# A nanobody against the TfoX N-terminal domain-containing protein

Our target was a bacterial TfoX N-terminal domain-containing protein: MGHQDFAAIVLDRLLPLGEVGARAMFGCRGLYCDGTFFGIVQGERLYLKTDPATRPAYERRGMGPFRPNARQTIASFYEVPADVLTRDDELLAWAHAAVAAQRRLKAAGHRRARQSRPGEVDAER

The starting nanobody, numbered sequentially along its chain, was: QVQLVESGGGLVQAEGSLRLSCLVSGDISEIYLMGWYRQAPGKQREFVARIIGDGSTKYADSVRGRFTISKDNSKKTLYLQMGSLQPEDTAVYYCRLIELDIYWGQGTQVTVSS

Computed backbone of the complex, before any changes:
């Protein structure tokens, strides 16, 4: 304690992304941009939201999913490679892609919920 | 499957102007971080200008005040307006897109004659 917070350092570098902030979570910090949850900080590691279109780039760099503890894996968040983490323009581009991925996933989930929920309800209900 | 195609290069007299364009095509929903680089014969590729999503720009000192970068998201096109061109600006100009991968165009030749 008394040292610069890693999440705060990351957010300072991501200021061009939009209105960014962090919120406490169980044992980590969630990162938000204009209300969109897009990242997780645990220790000095950053994990970003992925979808099927973006995840291969992480996998090609040998990165894996976020494991908050020995028993859990949060499969949609992947660790940012160290070289990306140290380069401002690349970090910004990767974070922007994470925000976009989360927004696509939420939009797709929203449409699927409307399509699978007959207007009347469960007409067959 | 992102492709970048530059155009607008050519031969121009010193003090002249050119406008380069870079069309982004392929499976990409948004252009966020793009830039221009150039490479003169026998030299390393060097930074010229870049623009990010909110319109913030950065320029190499050698082109500041003479070149203007801009983009049109609806046309998926990046521009470089080059004014007060000098023979030292002669180079192949490359468009670059930074996403999860880094993409380069094929380059367009700019030749400035005295």
């Amino acid at each position: 304690m008394g040292h610069q917070d890693f999440a705060a350092i990351v957010l300072d570098r991501l200021l061009p992304l939009g209105e960014v902030g962090a919120r406490a979570m169980f044992g980590c910090r969630g990162l938000y941009c204009d209300g969109t949850f897009f990242g997780i900080v645990q220790g000095e590691r950053l994990y970003l939201k992925t979808d099927p279109a973006t995840r291969p780039a992480y996998e090609r760099r040998g990165m894996g999913p976020f494991r908050p503890n020995a028993r859990q894996t949060i499969a949609s968040f992947y660790e940012v490679p160290a070289d990306v983490l140290t380069r401002d323009d690349e970090l910004l581009a990767w974070a922007h892609a994470a925000v976009a991925a989360q927004r696509r996933l939420k939009a797709a989930g929203h449409r699927r919920a409307r399509q699978s929920r007959p207007g009347e309800v469960d007409a067959e209900r | 499957q992102v492709q970048l195609v530059e155009s607008g290069g050519g031969l121009v007299q010193a003090e002249g102007s050119l406008r380069l364009s870079c069309l982004v095509s392929g499976d990409i929903s948004e252009i966020y971080l793009m830039g221009w680089y150039r490479q003169a014969p026998g030299k390393q590729r060097e930074f010229v200008a870049r623009i990010i999503g909110d319109g913030s720009t950065k320029y190499a000192d050698s082109v500041r005040g003479r070149f203007t970068i801009s983009k049109d998201n609806s046309k998926k096109t990046l521009y470089l307006q080059m004014g007060s061109l000098q023979p030292e600006d002669t180079a192949v100009y490359y468009c670059r897109l930074i996403e999860l991968d880094i993409y380069w165009g094929q380059g367009t030749q700019v030749t400035v004659s005295s």

All the structures and outcomes here were predicted rather than measured, and real binding may differ.

## The CDR3 loop

We begin with Leu100→Pro, in the binder's CDR3, where leucine lay against the target's helical residues Thr54, Ala57, Trp94 and Ala97. For this variant, predicted affinity fell sharply relative to the starting design. No reliable complex emerged, perhaps because the loop, with the sequence it then had, could not accommodate proline's rigid backbone.

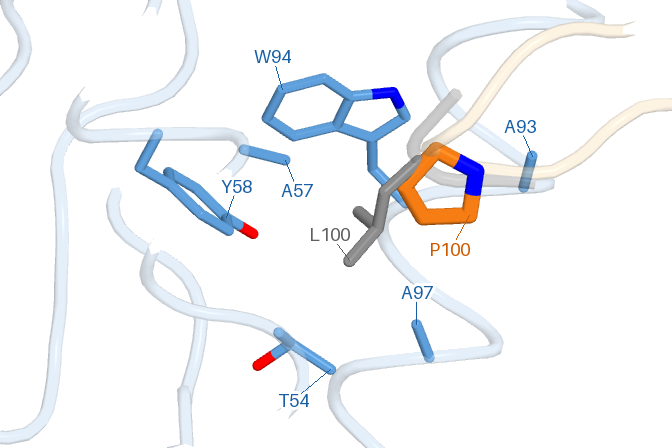
Leu100→Pro, with the old side chain in gray, the new one in orange, and target residues including Thr54, Ala57, Trp94 and Ala97 in blue. Throughout, dashed lines are the polar contacts of just the one model drawn; only those that persist from model to model count as bonds in the text.

Next door, Glu99→Ser replaced a glutamate that only grazed the target's Ala93 and Trp94. The modeled complex suggested tighter binding, and this became the best design so far. Serine made the same faint contacts, so they do not explain the gain.

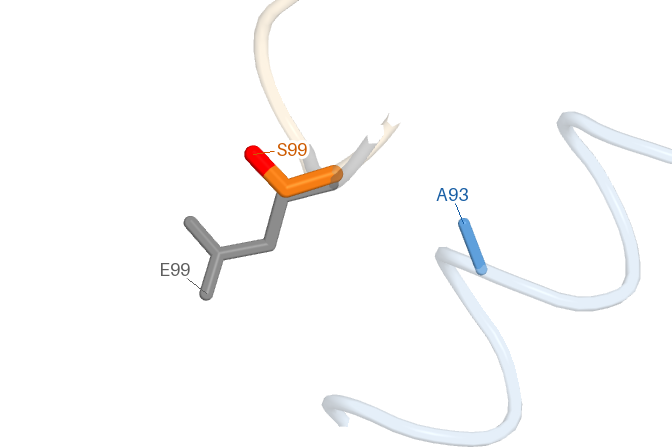
Glu99→Ser beside the target's Ala93.

With Ser99 in place, Asp101→Thr changed a CDR3 residue that formed a salt bridge with the target's Arg60. Edited this way, the nanobody was expected to bind far less strongly, so aspartate stayed. The variant could not be placed with confidence, plausibly because neutral threonine cannot pair with arginine's positive charge.

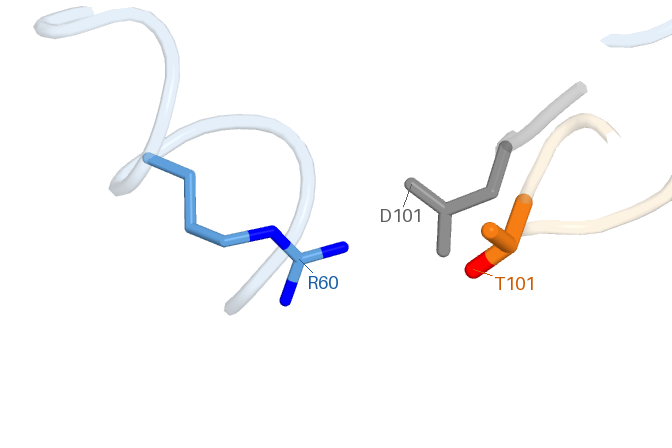
Asp101→Thr, laid onto the earlier design's pose, near the target's Arg60.

## CDR1 and CDR3 against the target's helices

Round four took us to CDR1 with Tyr32→Ile, where tyrosine rested on the target's Leu92 and His96. This variant was predicted to be a much weaker binder than the best design so far and was dropped. Its position on the target was uncertain. Isoleucine is hydrophobic, but its short, branched shape probably could not stand in for a broad aromatic ring.

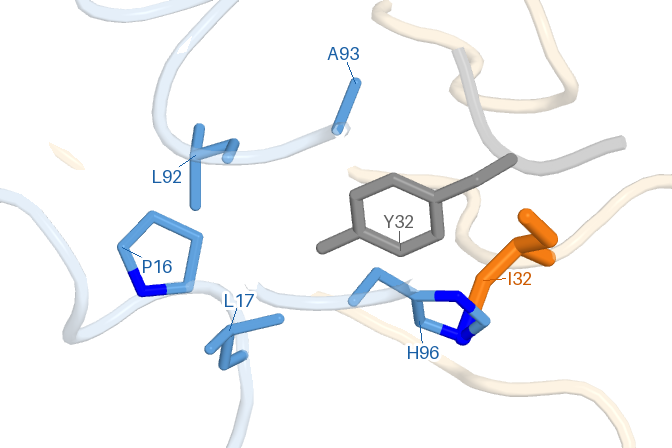
Tyr32→Ile among the target's Pro16, Leu17, Leu92, Ala93 and His96.

Glu30→Asp shortened a CDR1 side chain that, at this stage, formed a salt bridge with the target's Arg104. Predicted recognition of the target was better, and the mutation was carried forward. Aspartate traded the bridge for a hydrogen bond to the target's His96. Glutamate had also bonded to that histidine in the starting design, so the advantage may have lain in how the shorter acid fitted against the helix.

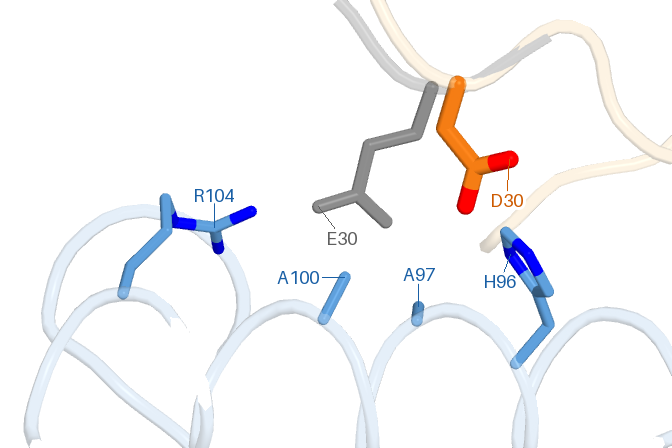
Glu30→Asp with the target's His96, Ala97, Ala100 and Arg104.

Round six applied Leu100→Pro to the binder carrying Ser99 and Asp30, whose leucine still touched the target's Thr54, Ala57, Trp94 and Ala97. From what the model said, the mutation likely enhanced binding, and it was kept. Proline held those contacts and added a hydrogen bond from its backbone to Trp94.

Elsewhere, the backbone of the binder's Ser29 gained a hydrogen bond to target Arg104, while binder Asp30 bonded to the backbone of target Ala97 and settled against Ala100. The binder's Ile98 lost touch with target Asp89. Notice that this same mutation had fared very badly in round one. Proline's rigidity apparently suited the loop once the earlier mutations were present, though we cannot tell whether it needed Ser99, Asp30 or both.

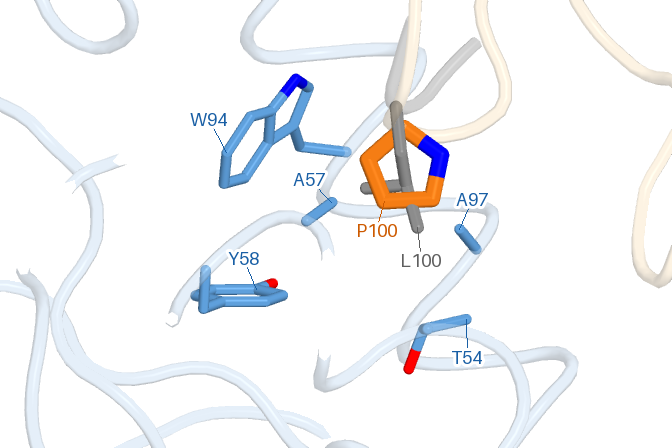
Leu100→Pro amid the target's Thr54, Ala57, Tyr58, Trp94 and Ala97.

Asp30→Ser then replaced the aspartate that hydrogen-bonded to the target's His96 and Ala97 backbone and leaned on Ala97 and Ala100. Computed affinity dropped steeply relative to the best design so far, and Asp30 remained. Serine bonded to His96 and touched both it and Ala97, but lost the backbone bond and the Ala100 contact. Packing of binder Arg50 against target Asp89, and of binder Ile98 against target Glu90, also disappeared. A bond to His96 alone, it seems, was not enough.

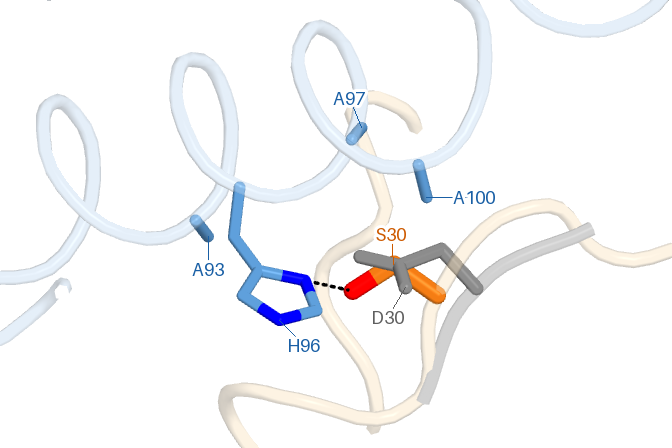
Asp30→Ser alongside the target's Ala93, His96, Ala97 and Ala100.

Back in CDR3, Asp101→Ser altered the aspartate that now touched the target's Ala57 as well as pairing with Arg60. The modeling suggested much looser binding, and the mutation was set aside. No dependable binding arrangement was found. As with threonine, a hydroxyl was probably a poor substitute for a negative charge.

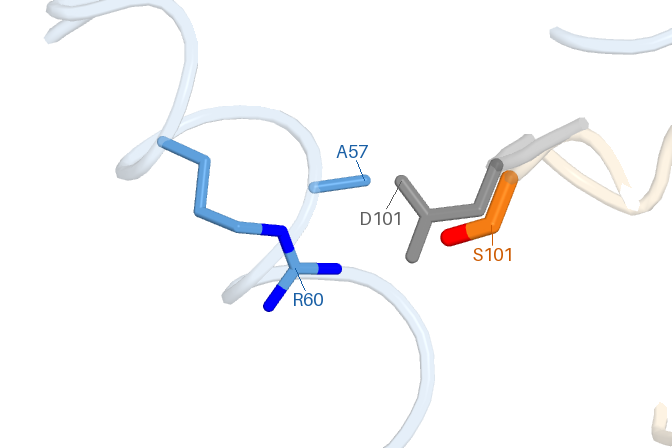
Asp101→Ser, overlaid on the earlier design's pose, with the target's Ala57 and Arg60.

## Along CDR1

Round nine was Ser29→Trp, at a residue whose backbone hydrogen-bonded to the target's Arg104. With this mutation, the nanobody was predicted to bind less strongly, so serine stayed. Tryptophan lay against Arg104 and against Ala53, in a target loop, but the hydrogen bond was gone. Making room for the large ring may have cost more than the new packing returned.

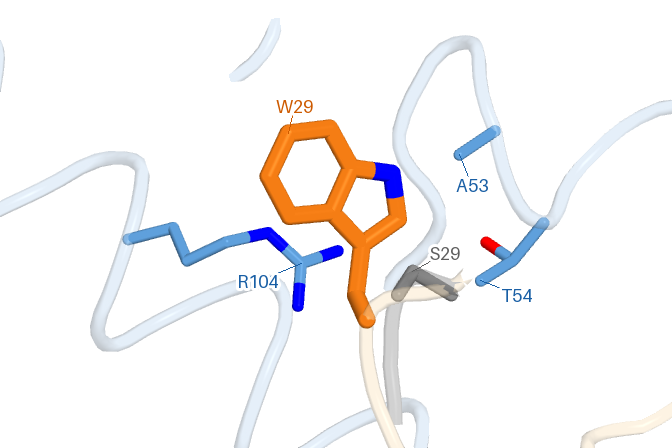
Ser29→Trp near the target's Ala53, Thr54 and Arg104.

Tyr32→Gln exchanged a ring that by now contacted the target's Leu17, Leu92 and His96. The variant came out as a far weaker binder in the prediction and was discarded. The model could not settle on a complex. Flexible, polar glutamine presumably covered the leucines poorly and, like isoleucine, offered no aromatic face to the histidine.

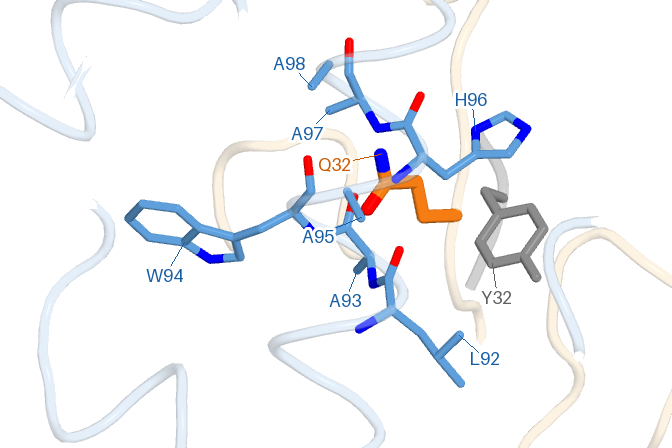
Tyr32→Gln, laid onto the earlier design's pose, with target residues including Leu92, Ala93 and His96.

One position along, Leu33→Asp replaced a leucine nestled against the target's Asp89 and Ala93. Predicted recognition was far poorer, and leucine was retained. There was no trustworthy complex to inspect, but an acid here would probably repel Asp89 while giving up nonpolar contact with Ala93.

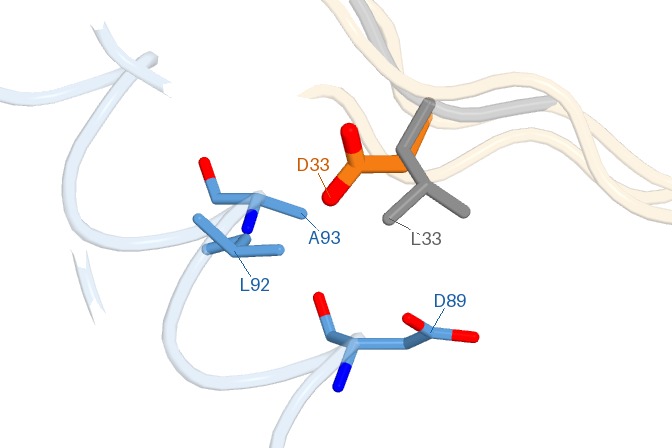
Leu33→Asp, superimposed on the earlier design's pose, by the target's Asp89, Leu92 and Ala93.

Ser29→Pro revisited the serine whose backbone bonded to the target's Arg104. According to the model, this likely had little effect on binding, and the best design so far kept serine. Proline preserved the bond and also touched the target's Ala53 and Thr54. Set beside tryptophan, this suggests that the backbone bond mattered more than extra packing.

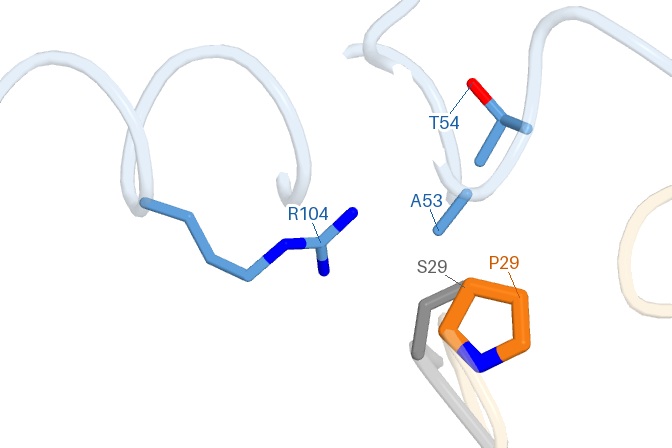
Ser29→Pro beside the target's Ala53, Thr54 and Arg104.

## Around the target's Asp89 and Arg60

Leu33→Trp put a large aromatic group where the binder's leucine met the target's Asp89 and Ala93. Predicted affinity fell a long way below that of the best design so far, which stood unchanged. The variant had no convincing placement, perhaps because the double ring was too bulky to sit so close to the helix.

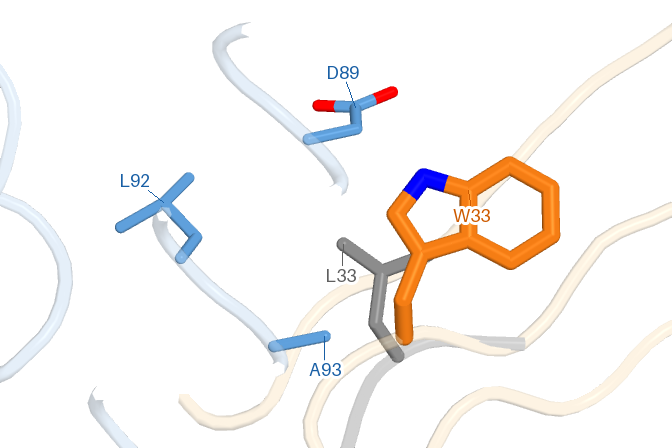
Leu33→Trp, laid onto the earlier design's pose, with the target's Asp89, Leu92 and Ala93.

Leu33→Arg brought a positive charge to that same leucine's place against target Asp89 and Ala93. The modeling pointed to greatly loosened binding, and arginine was not kept. No reliable complex supported a new salt bridge. The binder's Arg50 already paired with Asp89, so another long cation may only have crowded the site.

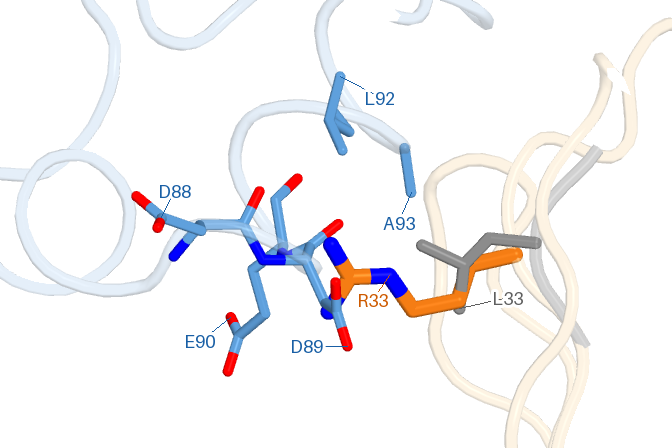
Leu33→Arg, overlaid on the earlier design's pose, near the target's Asp88, Asp89, Glu90, Leu92 and Ala93.

Leu33→Lys swapped the leucine on target Asp89 and Ala93 for a slimmer cation. So mutated, the nanobody was expected to bind much less strongly, and leucine again stayed. Its placement was uncertain too, and the nearby target acids apparently could not make up for the loss of a compact hydrophobic contact.

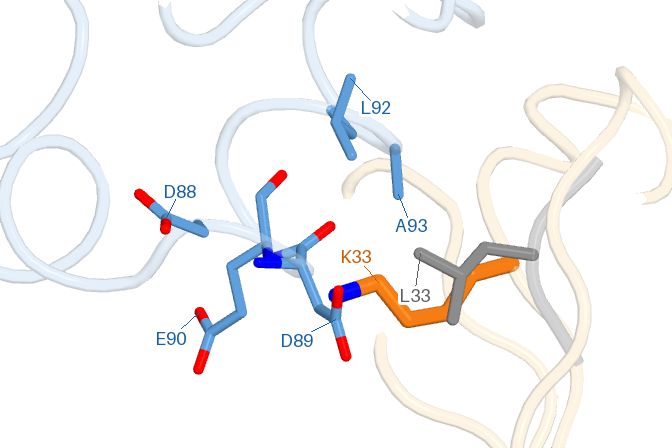
Leu33→Lys, superimposed on the earlier design's pose, with the target's Asp88, Asp89, Glu90, Leu92 and Ala93.

Leu33→Phe offered the target's Asp89 and Ala93 a nonpolar ring in place of the leucine they touched. This variant was computed to be a far weaker binder and was passed over. Phenylalanine reached the same residues, but the nanobody shifted on the target. Binder Ser29 lost its backbone bond to target Arg104, and binder Asp30 and Arg50 lost their packing against target Ala97 and Asp89, respectively. The extra bulk probably nudged the wider interface out of alignment.

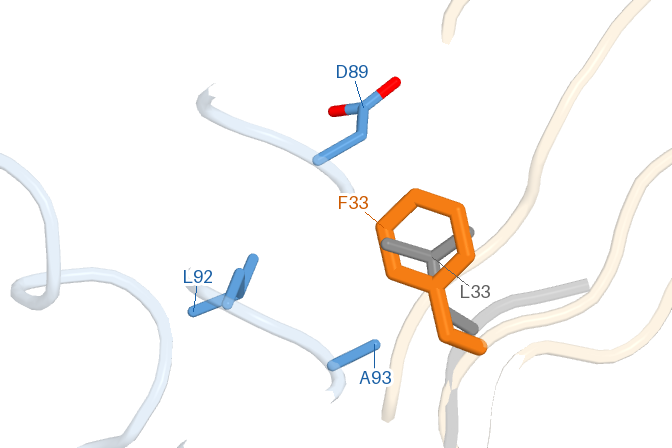
Leu33→Phe against the target's Asp89, Leu92 and Ala93.

In CDR3, Asp101→Tyr replaced the acid that lay on the target's Ala57 and bridged to Arg60. Predicted recognition was much poorer, and aspartate remained. The model gave no confident placement. Like threonine and serine, tyrosine is uncharged, making the lost salt bridge the likely common cause.

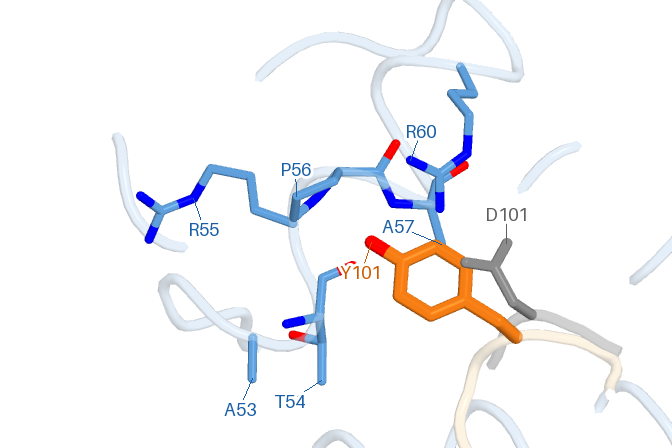
Asp101→Tyr, laid onto the earlier design's pose, with target residues including Pro56, Ala57 and Arg60.

## The interface as a whole

The best design overall combined Glu30→Asp, Glu99→Ser and Leu100→Pro. It was predicted to bind far better than the starting nanobody, with a confidently modeled interface.

Its sequence was: QVQLVESGGGLVQAEGSLRLSCLVSGDISDIYLMGWYRQAPGKQREFVARIIGDGSTKYADSVRGRFTISKDNSKKTLYLQMGSLQPEDTAVYYCRLISPDIYWGQGTQVTVSS

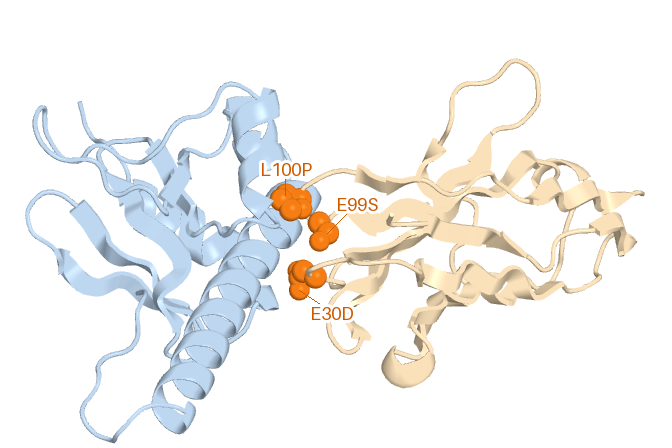
The whole final complex, with the target in pale blue, the binder in pale orange and the side chains that differ from the start as orange spheres.

So what does this target want from a binder? In CDR1, the predictions favor a short acid at position 30, against the target's His96, Ala97 and Ala100, and tyrosine's ring at 32, over its Leu17, Leu92 and His96. Position 33 is best served by leucine, facing target Asp89 and Ala93. Position 29 accepts serine or proline, both of which preserved the backbone bond to target Arg104.

In CDR3, they favor aspartate at 101 to pair with target Arg60, serine over glutamate at 99, and proline at 100 against target Trp94, although proline helped only in the binder that already carried Ser99 and Asp30. The binder's Arg50, in CDR2, paired with target Asp89, and its Ile98 rested on target Glu90 and Ala93, but neither was varied.

The predictions argue against removing the acids at binder positions 30 and 101, giving up the ring at 32, placing charge or aromatic bulk at 33, or putting tryptophan at 29.